User: What chemical problem does this site on the DUF2624 domain-containing protein from Bacillaceae pose for a nanobody?

Target: MKILTMNIYQQIINQKLKTLTPDDLMKYGKQYDIYVSKQQATNVLKLIRKNKNINIFNPDEKNQLLREIARVTSPEVARKLNQLFIKFTS

Starting nanobody: AVQLQASGGGFVQPGGSLRLSCAASGFIFFLFQIGWFRQAPGKEREFVSAIVWASDETYYADSVKGRFTISRDNSKNTVYLQMNSLRAEDTATYYCAARPLVRRNPGRYDYWGQGTQVTVSS

Here is the predicted structure of the unmutated complex.
Amino acid sequence: MKILTMNIYQQIINQKLKTLTPDDLMKYGKQYDIYVSKQQATNVLKLIRKNKNINIFNPDEKNQLLREIARVTSPEVARKLNQLFIKFTS
Amino acid sequence: AVQLQASGGGFVQPGGSLRLSCAASGFIFFLFQIGWFRQAPGKEREFVSAIVWASDETYYADSVKGRFTISRDNSKNTVYLQMNSLRAEDTATYYCAARPLVRRNPGRYDYWGQGTQVTVSS
Repeated sequence: MKILTMNIYQQIINQKLKTLTPDDLMKYGKQYDIYVSKQQATNVLKLIRKNKNINIFNPDEKNQLLREIARVTSPEVARKLNQLFIKFTS
Repeated sequence: AVQLQASGGGFVQPGGSLRLSCAASGFIFFLFQIGWFRQAPGKEREFVSAIVWASDETYYADSVKGRFTISRDNSKNTVYLQMNSLRAEDTATYYCAARPLVRRNPGRYDYWGQGTQVTVSS
């Protein structure tokens, strides 16, 4: 049994993320001015699927995921993702 | 850019039916909840129904349960509100709106369509 509390909306989004392709992620990223290669998108999806139990409302857990995303993409991508998170949660 | 367009309003007698449509574009739908609201003259805007795009989970105000059905057509990026057994008190301008699922703080919807008038009268 998971020991971390997950938001019901986070569970819904995590389920949907399991079905995304790298091309889907590139298309969605472009919508928000976030540009990644196909290999970068593939690596980001691997990270998201590996970390599906993460609580993005916990700042330490979110920042750790963003650091991992920055490593496989760029600091700019991670910064833009954080900006998008703030927009959607405020 | 995010766009929502509500349509399908009209004049109907009590006991009649109407189907409202909300065409949506310009956002990542599985991240959003789409809702219907209504406002009658001289009254505050009130919640009617909502659907979580990713899961098809639906919500209804008590005043419309059993009479209204919300649904979506993913191929047309459209949300529908089927309104049956209409009553005079359902007369209002109906609006569709969208909010991010993961918004922590408010029940605030950020994106609003133009309203469509529903009039139920003898």

Advisor: The site is mostly helical and mixes aliphatic and aromatic side chains with lysines and glutamines. A binder has to fit that surface while compensating any polar groups it strips of water. All structures and binding changes here are computed, and none is confirmed by measurement. Numbering runs sequentially along each chain, not by an antibody scheme.

User: Each round alters the baseline, the best nanobody so far. What does R103->K do in CDR3?

Advisor: R103 hydrogen-bonds to the backbone of target K87. The substitution is predicted to destabilize the complex. No reliable pose emerges, but lysine may lack the reach and bonding geometry of arginine.

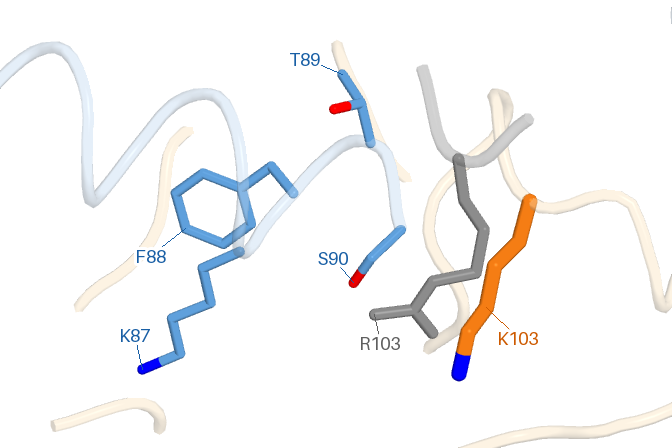
R103->K beside target K87 and F88, with the old side chain gray, the new one orange and target residues blue. Dashes in these pictures mark polar contacts in a single prediction; the discussion ignores those that don't recur across predictions.

User: And I28->H in CDR1?

Advisor: I28 rests against target Y28 and Y32. Histidine is predicted to destabilize the complex. Its placement is uncertain, though a polar ring plausibly suits these tyrosines less than a hydrocarbon does.

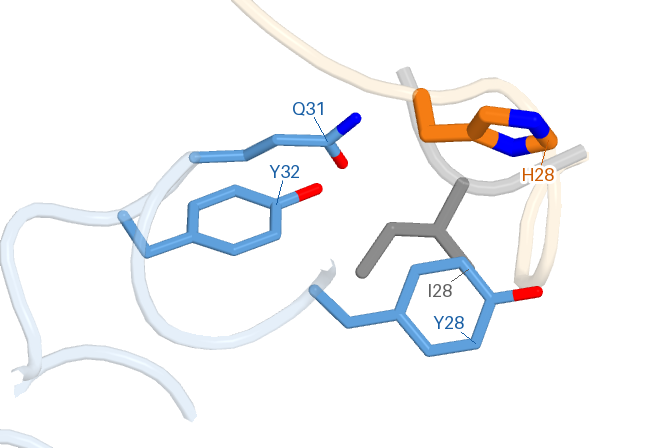
I28->H with target Y28, Q31 and Y32.

User: What about V102->L in CDR3?

Advisor: V102 contacts target F57 and T89. This substitution is predicted to stabilize the complex greatly and enters the baseline. Leucine meets target Y9, Q10, I13 and F57, so its extra carbon probably fills the space better. Nearby, binder R103 gains a hydrogen bond to the backbone of target S90, and the binder's R104 backbone gains one to target K2.

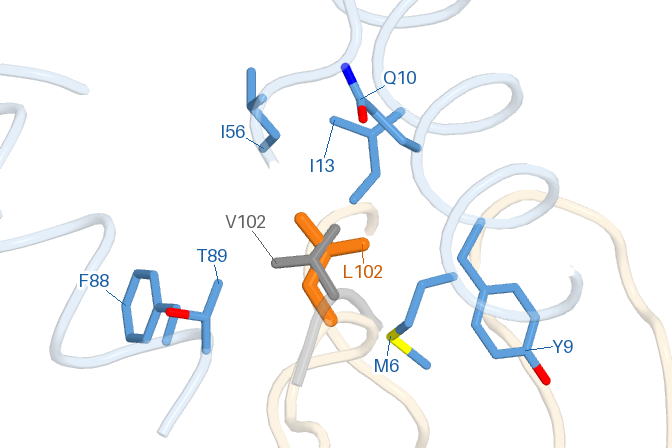
V102->L among target M6, Y9, Q10 and I13.

User: How does V52->I fare in CDR2?

Advisor: V52 lies against target Y9. Predicted stability is about the same, so valine stays. Isoleucine keeps that contact, while binder Y59 loses its hydrogen bond to Y9. The added carbon seems tolerated without benefit.

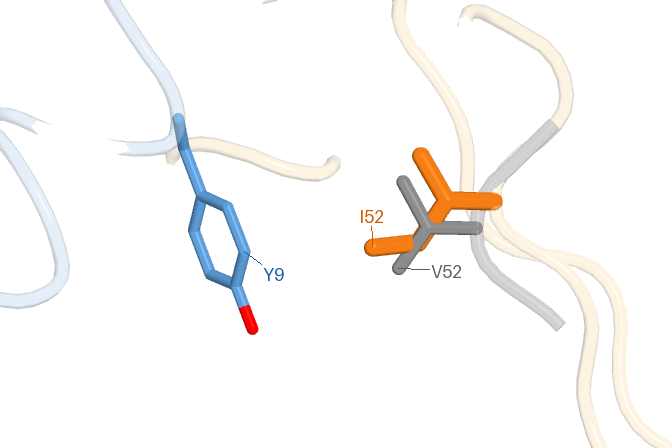
V52->I next to target Y9.

User: What happens with G26->K in CDR1?

Advisor: G26 only grazes target Q31. Lysine is predicted to destabilize the complex severely. There is no dependable pose to explain why, but the loop may need glycine's small size or backbone freedom.

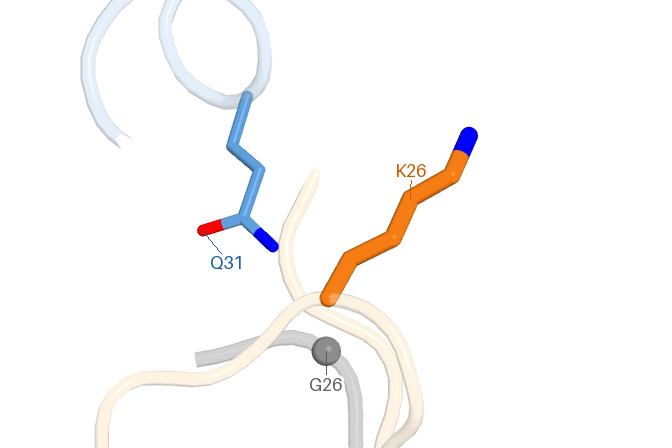
G26->K near target Q31.

User: And L102->T?

Advisor: L102 sits among target Y9, Q10, I13 and F57. A large destabilization is predicted. The binding geometry is unresolved, but a shorter, polar side chain would probably cover this largely nonpolar patch poorly.

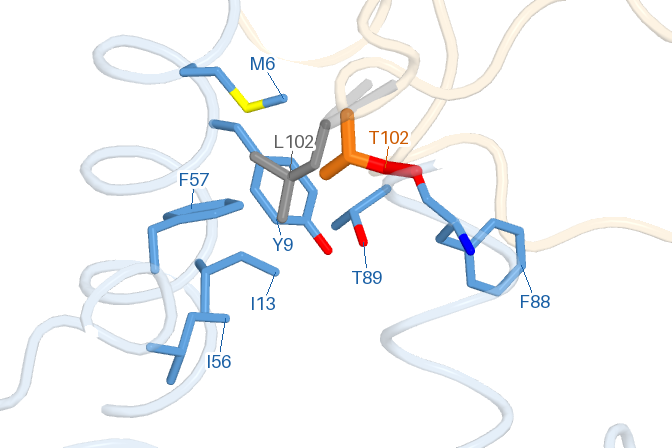
L102->T with target Y9, I13 and F57.

User: What does Y111->W do in CDR3?

Advisor: Y111 brushes target K87. Tryptophan is predicted to destabilize the complex. It presses against K87, and binder L102 reaches target M6, but the hydrogen bonds to target S90 and K2 disappear. The larger ring may shift the loop at a net cost.

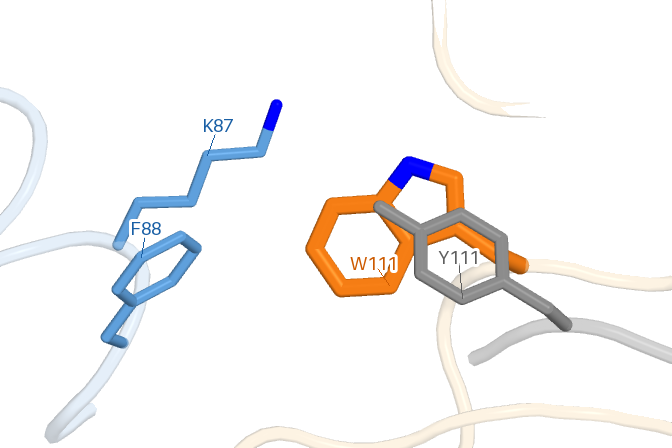
Y111->W beside target K87 and F88.

User: How about A54->G in CDR2?

Advisor: A54 has marginal contact with target I12. Removing its methyl is predicted to destabilize the complex. Glycine still skims I12, while binder R104 loses its bond to target K2. Added loop flexibility is a possible cause.

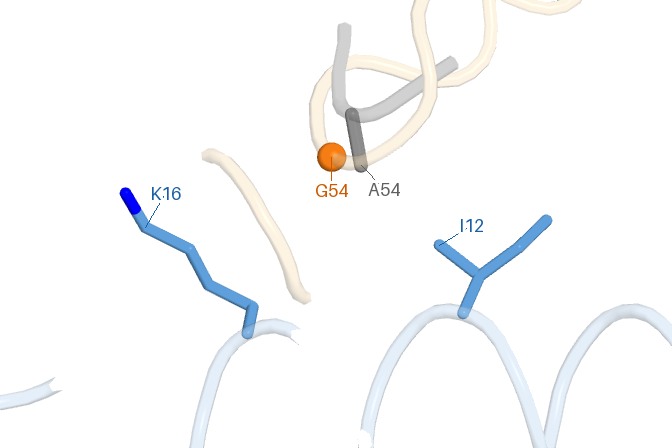
A54->G near target I12 and K16.

User: And E57->I, also in CDR2?

Advisor: E57 just reaches target Y9. Isoleucine is predicted to stabilize the complex strongly, and it joins L102 in the baseline. It lightly touches target I8, Y9 and I12. Binder L102 adds target M6, while the bond from binder R104 to target K2 goes. Such light contacts hardly explain so large a gain, which may come from removing a charge beside a nonpolar surface.

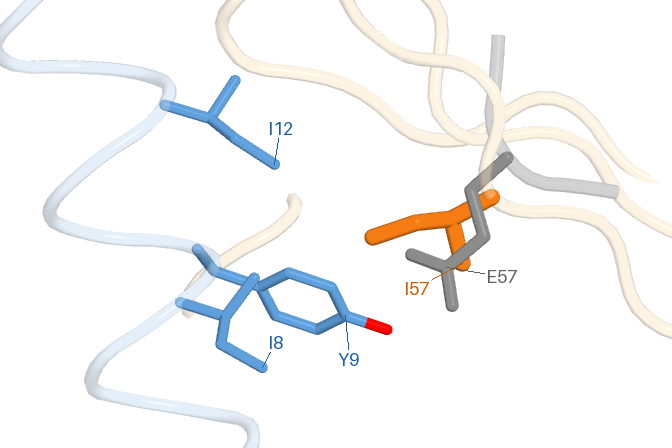
E57->I with target I8, Y9 and I12.

User: What follows from S55->T in that loop?

Advisor: S55 leans on target I12. The prediction is that threonine destabilizes the complex. It touches the same residue, so the contacts leave this result unexplained.

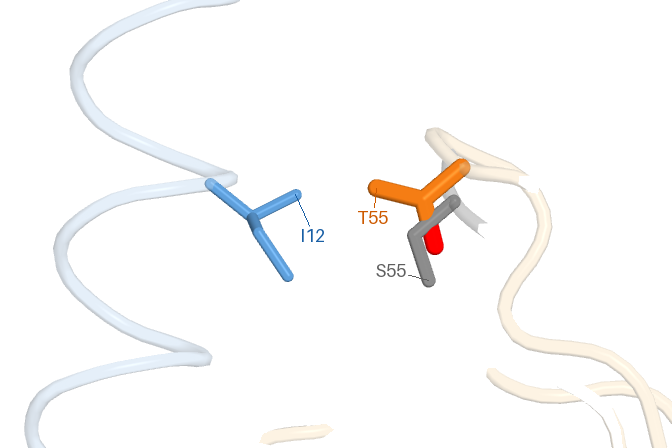
S55->T beside target I12.

User: What about P100->S in CDR3?

Advisor: P100 lies against target F88. Serine is predicted to destabilize the complex sharply. It keeps that contact and hydrogen-bonds to the F88 backbone, and binder Q33 gains a bond to target Y9. However, binder L102 loses target M6, Y9 and Q10. Proline's rigid ring probably holds the loop in a shape worth more than the new bonds.

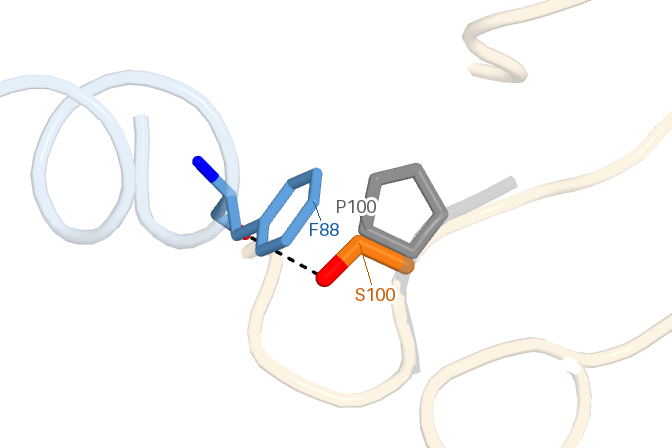
P100->S next to target F88.

User: And its neighbor, L101->Y?

Advisor: L101 contacts target Y9 and I13. This round brings a large predicted destabilization. Tyrosine retains both partners and hydrogen-bonds to the Y9 backbone, but binder F30 loses target L17, and binder L102 loses target M6 and Q10. The bulky ring may push the surrounding surfaces apart.

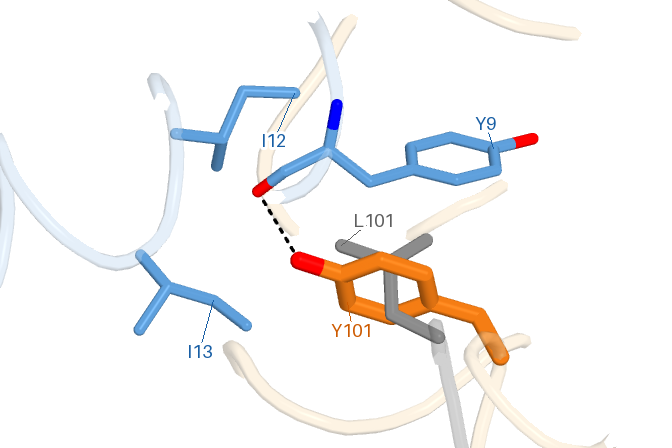
L101->Y among target Y9, I12 and I13.

User: How does V52->L compare with the baseline?

Advisor: V52 still rests on target Y9. Leucine is predicted to destabilize the complex greatly. It keeps Y9, but binder S55 parts from target I12, and binder L102 from target M6 and Q10. Since isoleucine is tolerated, branching next to the backbone may matter more here than size.

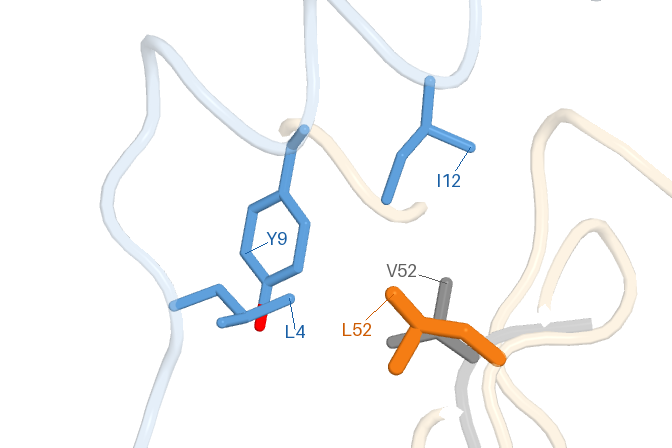
V52->L with target L4, Y9 and I12.

User: What does L102->W do?

Advisor: L102 now touches target M6, Y9, Q10, I13 and F57. Tryptophan is expected to destabilize the complex severely, although it meets the same residues. Binder R104 gains contact and a backbone hydrogen bond with target S90, while binder R103 no longer rests on S90 and binder F30 loses target L17. The ring may be too large to fit without displacing its neighbors.

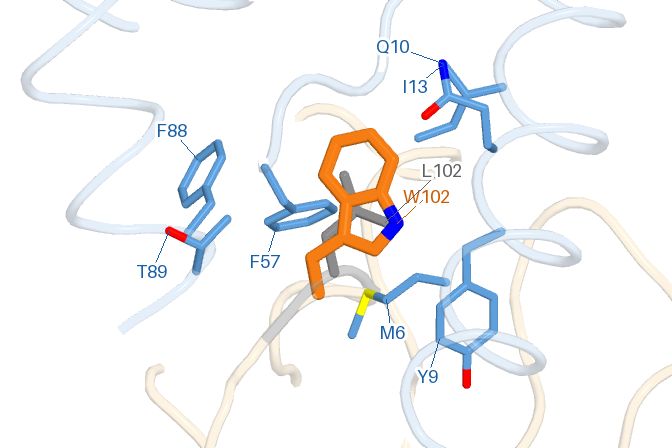
L102->W among target M6, Y9, Q10, I13 and F57.

User: And P106->V in CDR3?

Advisor: P106 grazes target M1. Valine leaves predicted stability essentially unchanged and is not carried forward. It makes no lasting target contact, which suggests a peripheral position.

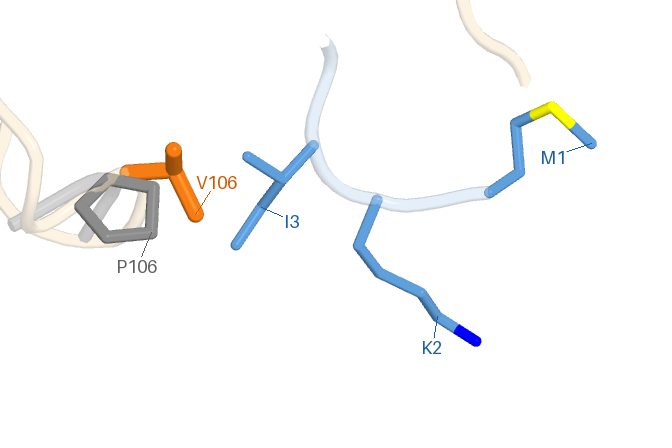
P106->V near target M1, K2 and I3.

User: What about L102->I?

Advisor: Leucine's target partners are again M6, Y9, Q10, I13 and F57. Its isomer is predicted to leave the complex about as stable, so leucine stays. Isoleucine keeps M6 and F57 but otherwise turns to target F85, F88 and T89, and binder R103 gains a hydrogen bond to the F88 backbone. An aliphatic side chain of this size apparently has more than one way to fit.

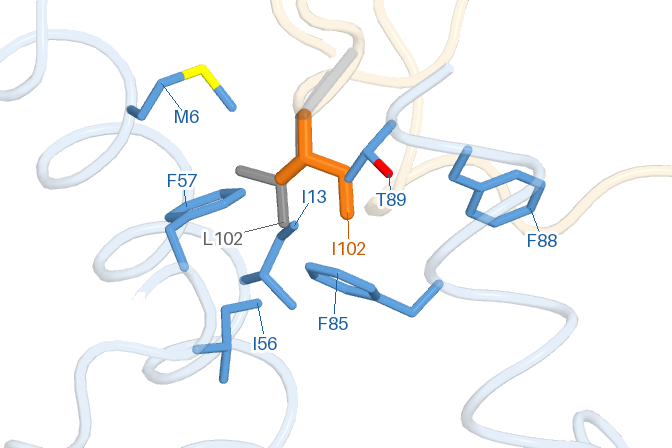
L102->I with target M6, F57, F85, F88 and T89.

User: How does F30->I fare in CDR1?

Advisor: F30 spans target I13, K16, L17, L20 and Y28. The substitution is predicted to destabilize the complex. Isoleucine retains only K16, probably because it lacks the ring's breadth and reach.

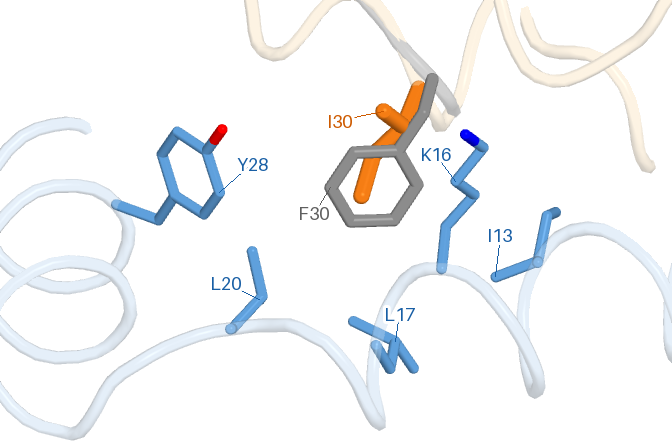
F30->I among target I13, K16, L17, L20 and Y28.

User: And L102->S?

Advisor: L102 nestles against target M6, Y9, Q10, I13 and F57. Serine is predicted to destabilize the complex greatly. No trustworthy pose results, but like threonine it is probably too small and polar for this patch.

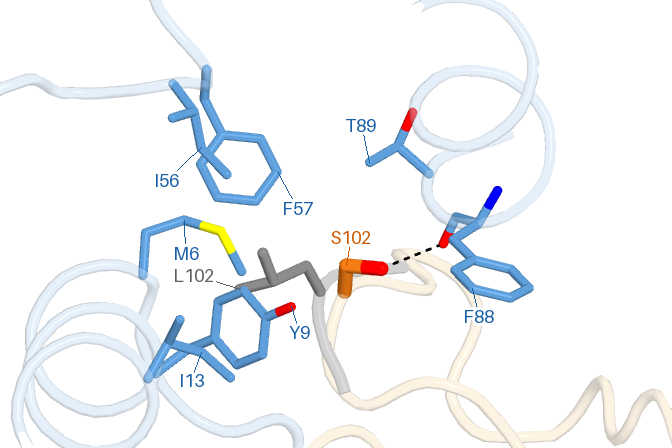
L102->S with target M6, Y9, I13 and F57.

User: Which design ranks best overall?

Advisor: The one carrying V102->L and E57->I. Its complex is predicted to be far more stable than the starting one, with moderate confidence in the modelled interface.

Its sequence: AVQLQASGGGFVQPGGSLRLSCAASGFIFFLFQIGWFRQAPGKEREFVSAIVWASDITYYADSVKGRFTISRDNSKNTVYLQMNSLRAEDTATYYCAARPLLRRNPGRYDYWGQGTQVTVSS

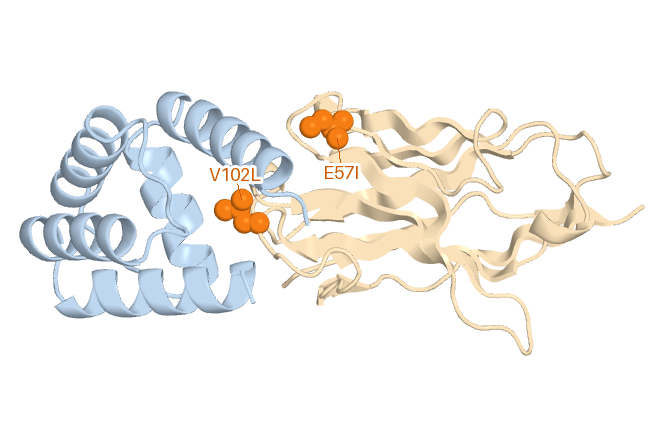
The whole complex, with the target pale blue, the binder pale orange and binder I57 and L102 side chains as orange spheres.

User: What does this target want from a binder?

Advisor: The predictions favor closely fitted nonpolar side chains. In CDR3, that means leucine or isoleucine at 102 against target M6 and F57, leucine at 101 on target Y9 and I13, and proline at 100 on target F88. Arginine at 103 adds hydrogen bonding to the target backbone.

In CDR1, they favor isoleucine at 28 against target Y28 and Y32, a broad phenylalanine ring at 30, and glycine at 26. In CDR2, they favor isoleucine over glutamate at 57 and valine or isoleucine at 52, with A54 and S55 retained and Y59 hydrogen-bonding to target Y9.

They disfavor small, polar or oversized residues at binder position 102, and leucine at 52. They also warn against adding a hydrogen bond at the expense of nearby packing, as serine at 100 and tyrosine at 101 both do.